# Mutating a nanobody against a SiaC family protein

The target is a SiaC family regulatory phosphoprotein domain-containing protein from Salinivirgaceae, possibly a single domain of it. The binding site is a helical surface that mixes acidic and hydrophobic side chains, and the binder is a 114-residue nanobody.

Target sequence: MKPLTIKATRQSPEIYLDAEDGIMKFTGKSRPEDALLFYEPVITWIKQYANNPQPQTKVVFNLEYFNSSTTKVFKSFFECLCQIKEQAKALIIEWHYHEDDEDMQDVGEELASLYGLPFTFIAYNS

Starting nanobody: QVQLVETGGGLVQPGGSLRLSCTASGFKRRIRLMTWYRQAPGKQRELVAVIVPRLDMTNYTDSVRGRFTISRDNTKNMVYLQMNSLKPEDTAVYYCNVNKIDSWGQGTQVTVSS

Co-folded model of the target and the binder:
Amino acid sequence: MKPLTIKATRQSPEIYLDAEDGIMKFTGKSRPEDALLFYEPVITWIKQYANNPQPQTKVVFNLEYFNSSTTKVFKSFFECLCQIKEQAKALIIEWHYHEDDEDMQDVGEELASLYGLPFTFIAYNS
Amino acid sequence: QVQLVETGGGLVQPGGSLRLSCTASGFKRRIRLMTWYRQAPGKQRELVAVIVPRLDMTNYTDSVRGRFTISRDNTKNMVYLQMNSLKPEDTAVYYCNVNKIDSWGQGTQVTVSS
Repeated sequence: MKPLTIKATRQSPEIYLDAEDGIMKFTGKSRPEDALLFYEPVITWIKQYANNPQPQTKVVFNLEYFNSSTTKVFKSFFECLCQIKEQAKALIIEWHYHEDDEDMQDVGEELASLYGLPFTFIAYNS
Repeated sequence: QVQLVETGGGLVQPGGSLRLSCTASGFKRRIRLMTWYRQAPGKQRELVAVIVPRLDMTNYTDSVRGRFTISRDNTKNMVYLQMNSLKPEDTAVYYCNVNKIDSWGQGTQVTVSS
């Protein structure tokens, strides 16, 4: 599969998806005007990857902010992560949050519980 | 002191419907997570459905997806489970929980039998 790279903007995150290395990274802010349109290629990519995942997949969420429309799109993404977990492949999910942002930490815990996914919570202070 | 009370169980024929209700009382903190579990005889308690109010998101175990619907009443700290197209394998005692607390109600028996 071809890697997918999306450059960050003020309204959308930097995204790096690499099937060969089994790596998915989301960094920045997510409030695109049309979340379905923005994330369509990302969701298509991840669905294809989840059919034949690497022995280890690492997913890094380093989002300073995301809106409710992004959360709706992320349903499909988290379902694909559950599919990878069900294939008995190693899955490492990092949820980065600013140490002062209790709401972002709480949202990560809620998503992990909602999907039964193994999140590692990583606080930062910069 | 938190109390969880499940109601609405009963005996139904295959293909029937039931609506379970759960009242959570004595809760000091905001409810962030509401769940339904079930336990069949001789089996471990299993997750059935979950709702996260902040995100307005739900999830279900595969065996009930499309047949069961979890919902809540924001004003009354109540959670519901609408169970449609019931099958004999849905026979179990159903329990609710909130915020994954370490206490349980008595549950409500659901029996699906022809």

Nothing here is measured in a laboratory: both the structures and the effects of the mutations are computed. Residues are numbered sequentially along each chain, not by an antibody scheme. Each mutant is compared with the parent sequence, the best design up to that point.

## Mutant 1: L33N

L33N, in the binder's CDR1, makes predicted affinity far lower. The leucine rests against target S113, whereas the asparagine mutant cannot be placed reliably on the target. A smaller, polar side chain probably gives up useful hydrophobic packing.

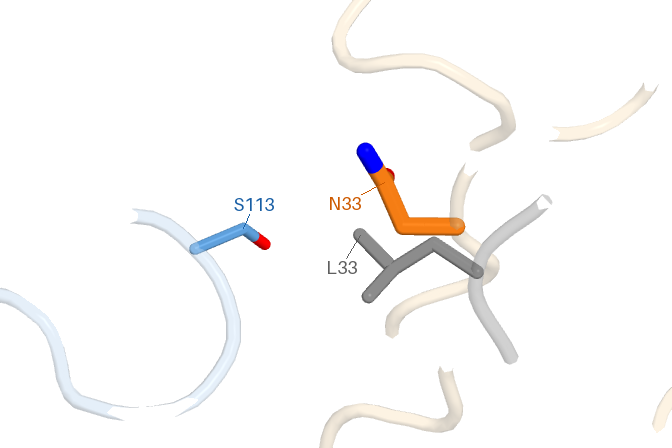
L33N near target S113, with the old side chain in gray, the new one in orange and target residues in blue. Only one of the repeated predictions is pictured each time, with dashes for its possible hydrogen bonds; the text counts only contacts that most of the models share.

## Mutant 2: M57V

With M57V in CDR2, predicted affinity is much lower. The methionine lies against target K75, L114 and Y115, and the valine mutant has no dependable binding mode. A short, branched side chain may lack the reach this position needs.

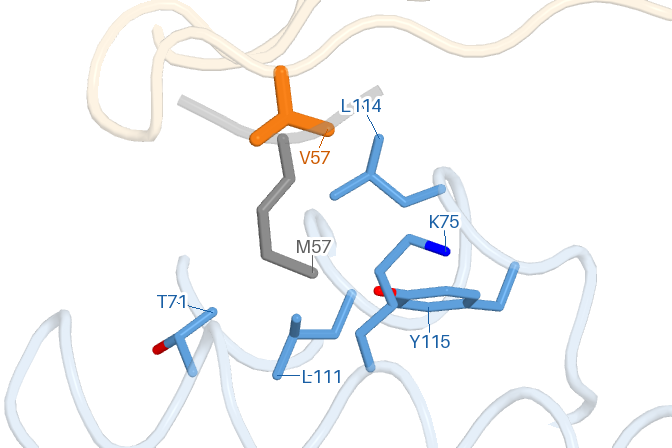
M57V with target T71, K75, L111, L114 and Y115.

## Mutant 3: R54K

R54K, also in CDR2, lowers predicted affinity. The arginine forms salt bridges with target D103, D106 and E110, hydrogen-bonds to the D103 backbone and touches V107. Lysine keeps only the D103 salt bridge. Charge alone seems insufficient, since arginine's broad guanidinium group can engage several acids at once.

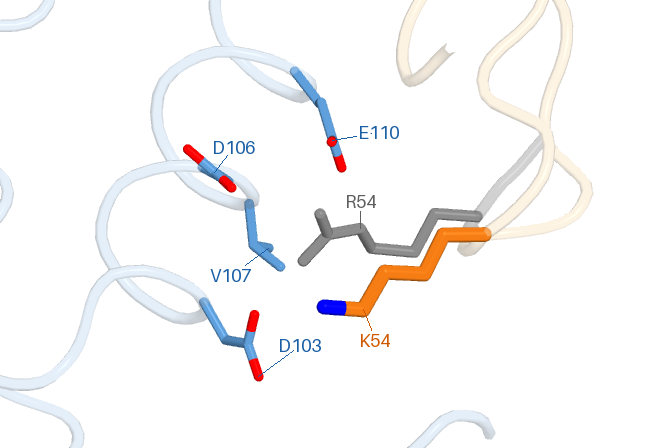
R54K with target D103, D106, V107 and E110.

## Mutant 4: R54Y

Predicted affinity falls steeply with R54Y, and no trustworthy arrangement of the complex emerges. Uncharged tyrosine cannot replace the arginine's salt bridges to the target's acidic cluster, which likely explains the loss.

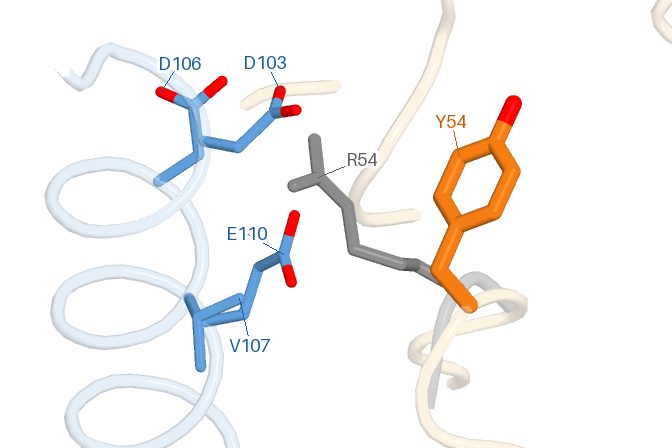
R54Y with target D103, D106, V107 and E110.

## Mutant 5: M57W

M57W gives lower predicted affinity. The nanobody binds differently: instead of target K75, L114 and Y115, the tryptophan meets F66, N67, T71, V107, E110 and L111, with a hydrogen bond to T71. The rigid ring may not fit where flexible methionine does, and its new contacts do not compensate.

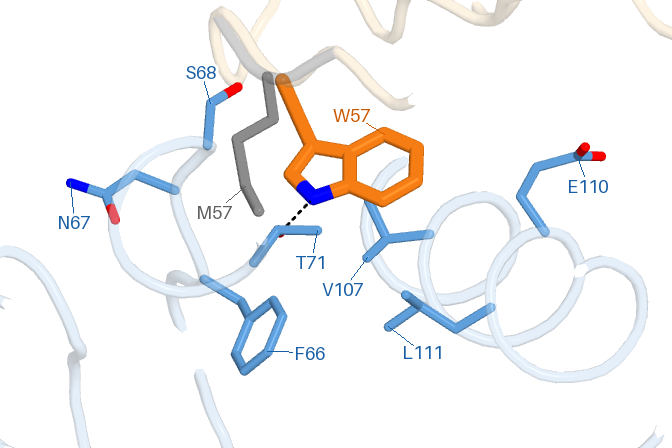
M57W, with the old binder laid onto the new pose, near target F66, N67, T71, V107, E110 and L111.

## Mutant 6: L33I

For L33I, predicted affinity is higher. Isoleucine keeps the contact with target S113 and adds E110, although binder M57 leaves target Y115 and binder K100 loses its hydrogen bond to S113. Equally hydrophobic but branched closer to the backbone, isoleucine seems to fit this helix better. The mutant becomes the parent sequence.

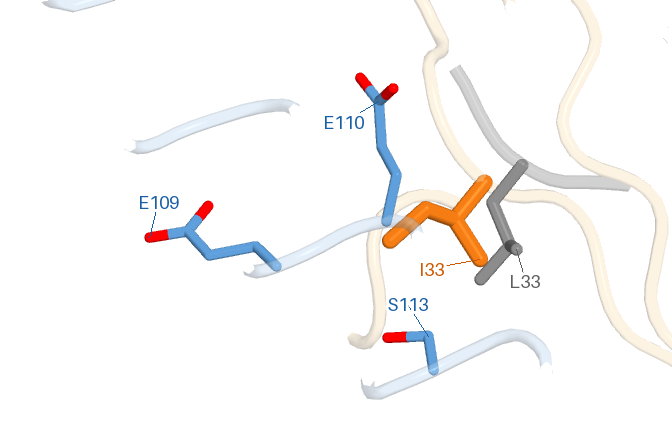
L33I with target E109, E110 and S113.

## Mutant 7: V52I

V52I, in CDR2, leaves predicted affinity far lower. Both side chains touch target E110 and L114, but binder I33 now loses E110 and S113. The extra carbon may crowd a snug spot, outweighing a new salt bridge from binder R30 to target D106 and the return of M57 to Y115.

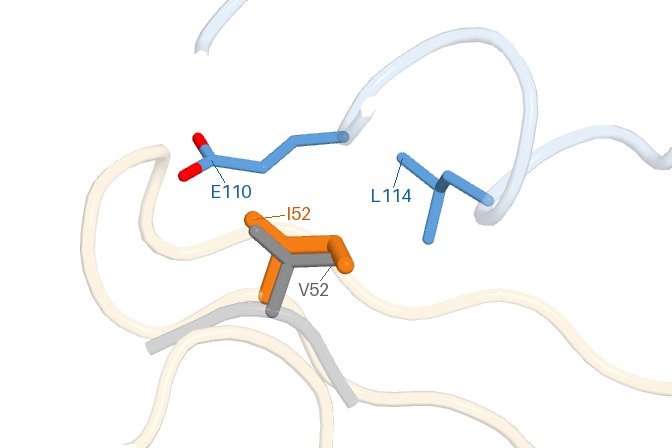
V52I with target E110 and L114.

## Mutant 8: K100Y

Predicted affinity is much lower after K100Y in CDR3. The lysine only grazes target S113. Tyrosine settles against it, while binder I33 loses that contact and M57 regains target Y115. The ring may displace I33, though these small shifts do not fully explain so large a loss.

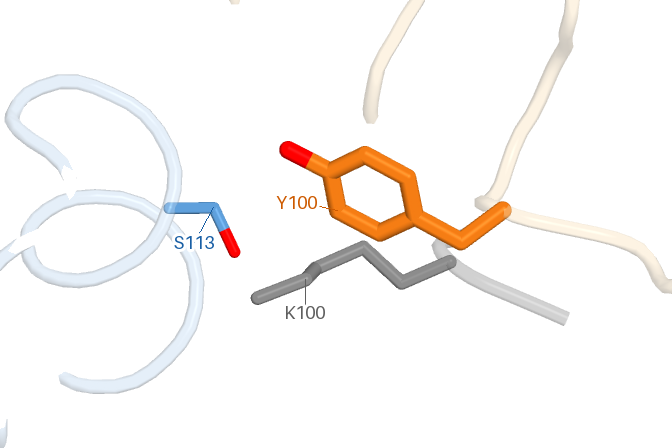
K100Y with target S113.

## Mutant 9: R54L

R54L sharply lowers predicted affinity. In this parent sequence the arginine pairs with target D106 and E110 and touches V107, while the leucine mutant finds no reliable placement. Leucine could suit the valine but offers the acids no countercharge.

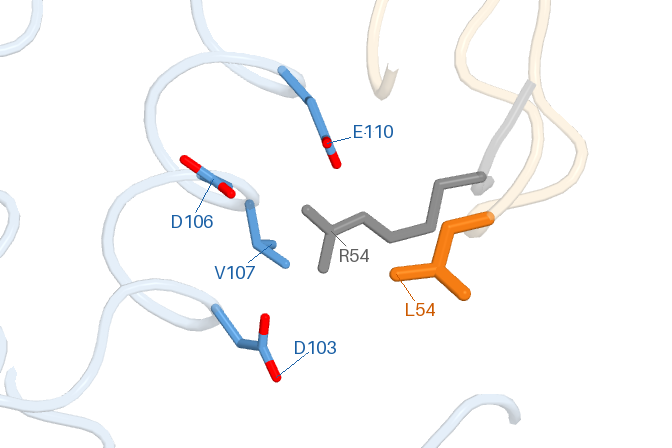
R54L with target D103, D106, V107 and E110.

## Mutant 10: I33T

With I33T, predicted affinity drops a long way. Isoleucine touches target E110 and S113, but threonine holds no stable contact, and neighbouring binder R32 loses its salt bridges to E109 and E110. Threonine shares isoleucine's branching, so size and hydrophobicity appear to matter too.

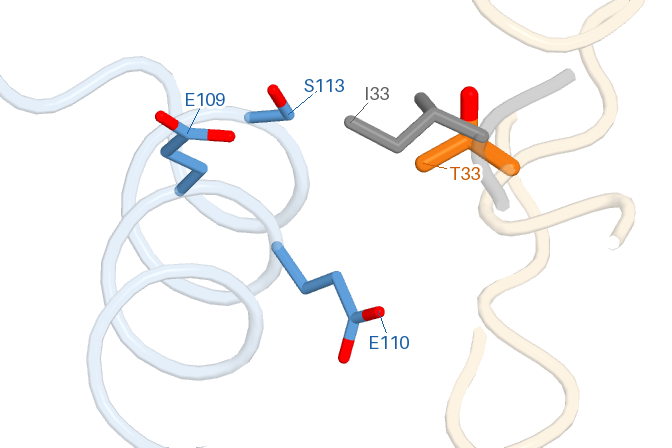
I33T with target E109, E110 and S113.

## Mutant 11: V50I

V50I, in CDR2, raises predicted affinity. Valine touches target L114, and the longer isoleucine also reaches S113, which binder I33 releases. Binder R32 gains a hydrogen bond to the target D106 backbone, and M57 regains Y115. Here the extra carbon seems to fill available space. This mutant, carrying L33I and V50I, is the new parent sequence.

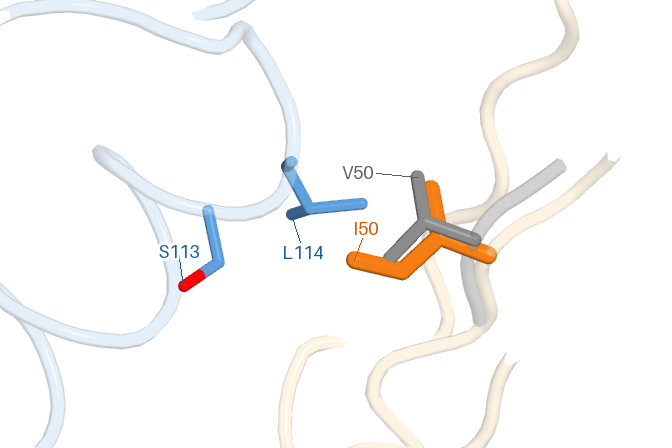
V50I with target S113 and L114.

## Mutant 12: K100N

K100N leaves predicted affinity essentially unchanged. Asparagine hydrogen-bonds to target S113, which lysine only brushes, but the binder loses R32's bond to the D106 backbone and M57's contact with Y115. These changes may cancel, and a positive charge seems unnecessary here. The parent sequence keeps K100.

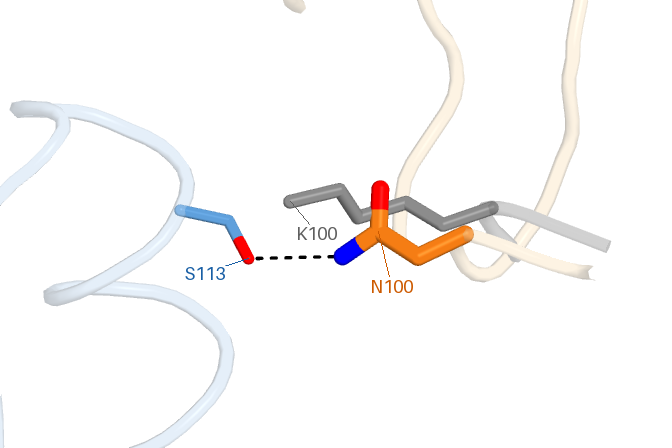
K100N with target S113.

## Mutant 13: N59A

Predicted affinity is lower with N59A in CDR2. Alanine still touches target L114 but cannot make asparagine's hydrogen bond to its backbone, a plausible cause of the decline. Binder R32 also loses its bond to the D106 backbone, and M57 trades target Y115 for T71.

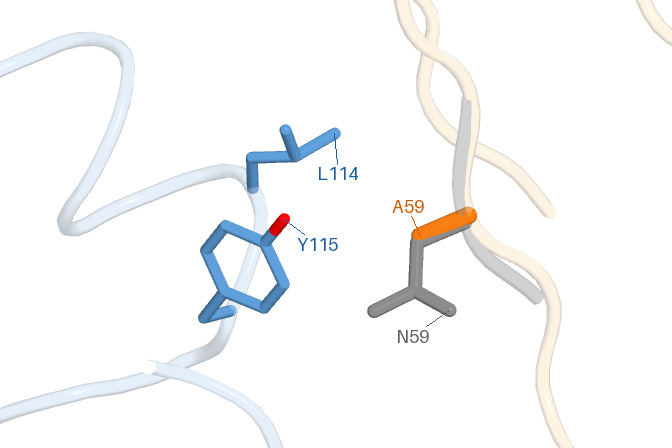
N59A with target L114 and Y115.

## Mutant 14: I33T

I33T, now alongside I50, makes predicted affinity far lower. The contact with target E110 gives way to a faint touch on S113, and binder R32 loses D106 entirely. New contacts from binder L55 to V107 and M57 to T71 do not make up for this. In both backgrounds threonine disturbs R32, suggesting that I33 helps position its neighbour.

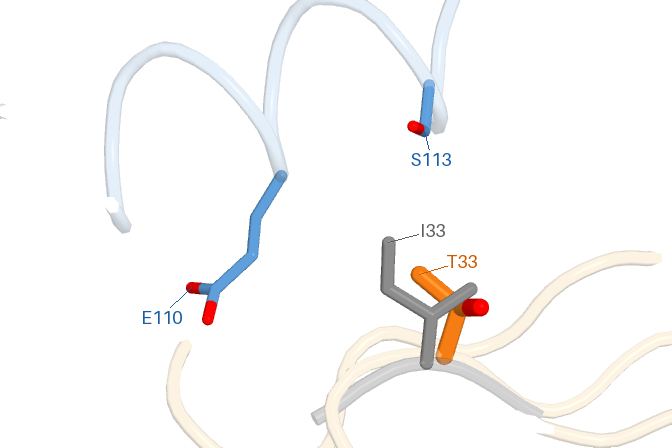
I33T with target E110 and S113.

## Mutant 15: L55F

L55F, in CDR2, gives higher predicted affinity. In the parent sequence the leucine touches only target L111, whereas phenylalanine spans T71, E110 and L111. The broader ring probably buries more surface, enough to offset the loss of binder R54's salt bridge to D106 and M57's contact with Y115. L55F joins the parent sequence.

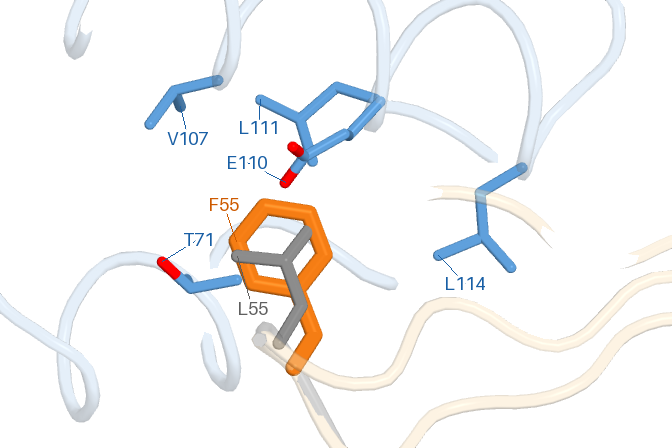
L55F with target T71, V107, E110, L111 and L114.

## Mutant 16: V52P

V52P brings a large fall in predicted affinity. Valine sits against target E110 and L114, but with proline the binding mode is uncertain. Proline restricts the backbone and lacks an amide hydrogen, so it may distort CDR2. Together with V52I, this suggests a position with strict demands on shape.

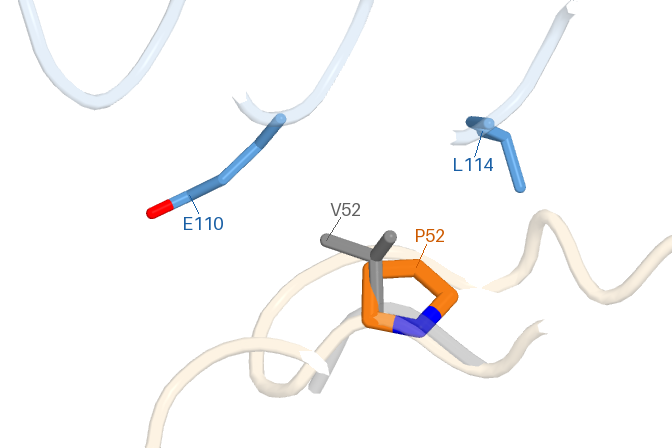
V52P, laid onto the earlier design's pose, with target E110 and L114.

## Mutant 17: R54Y

Predicted affinity is far lower when R54Y is made alongside F55. Tyrosine retains the contact with target V107 but loses the salt bridges to D103 and E110, and binder F55 also parts from E110. Better packing nearby apparently cannot substitute for the arginine.

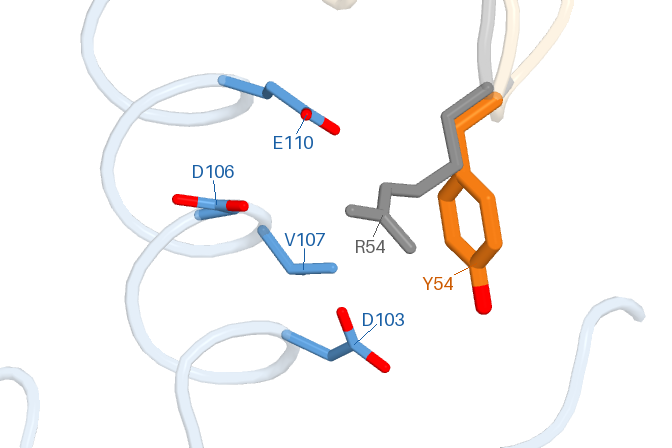
R54Y with target D103, D106, V107 and E110.

## The final design

The best design combines L33I, V50I and L55F. Its predicted affinity is far higher than that of the starting nanobody, and its interface is modelled with confidence.

Final sequence: QVQLVETGGGLVQPGGSLRLSCTASGFKRRIRIMTWYRQAPGKQRELVAIIVPRFDMTNYTDSVRGRFTISRDNTKNMVYLQMNSLKPEDTAVYYCNVNKIDSWGQGTQVTVSS

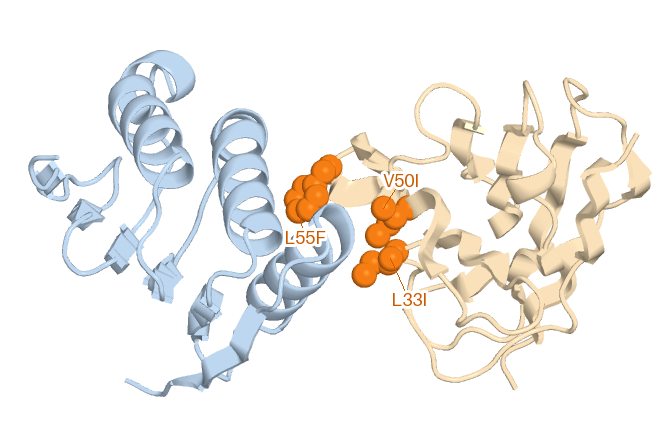
The final complex, with the target in pale blue, the binder in pale orange and the side chains that differ from the start as orange spheres.

## What this target wants from a binder

The predictions favor arginines facing the target's acidic patch. Binder R54 pairs with D103 and E110, and lysine, leucine and tyrosine all lower predicted affinity there. Binder R32 pairs with D106, E109 and E110, although its importance rests on contacts alone because it is never mutated.

Beside these charges, the predictions favor closely fitted hydrophobic side chains. Binder I33 meets target E110, I50 covers S113 and L114, and F55 spans T71, E110 and L111. Target L114 also receives binder V52, the flexible M57, and N59, whose amide hydrogen-bonds to its backbone.

The changes to avoid, by the same predictions, are small polar residues at binder position 33, isoleucine or proline at 52, valine or tryptophan at 57, and alanine at 59. Position 100 accepts lysine or asparagine but not tyrosine. Added bulk is favored only in particular places: the same valine-to-isoleucine mutation raises predicted affinity at position 50 and sharply lowers it at 52.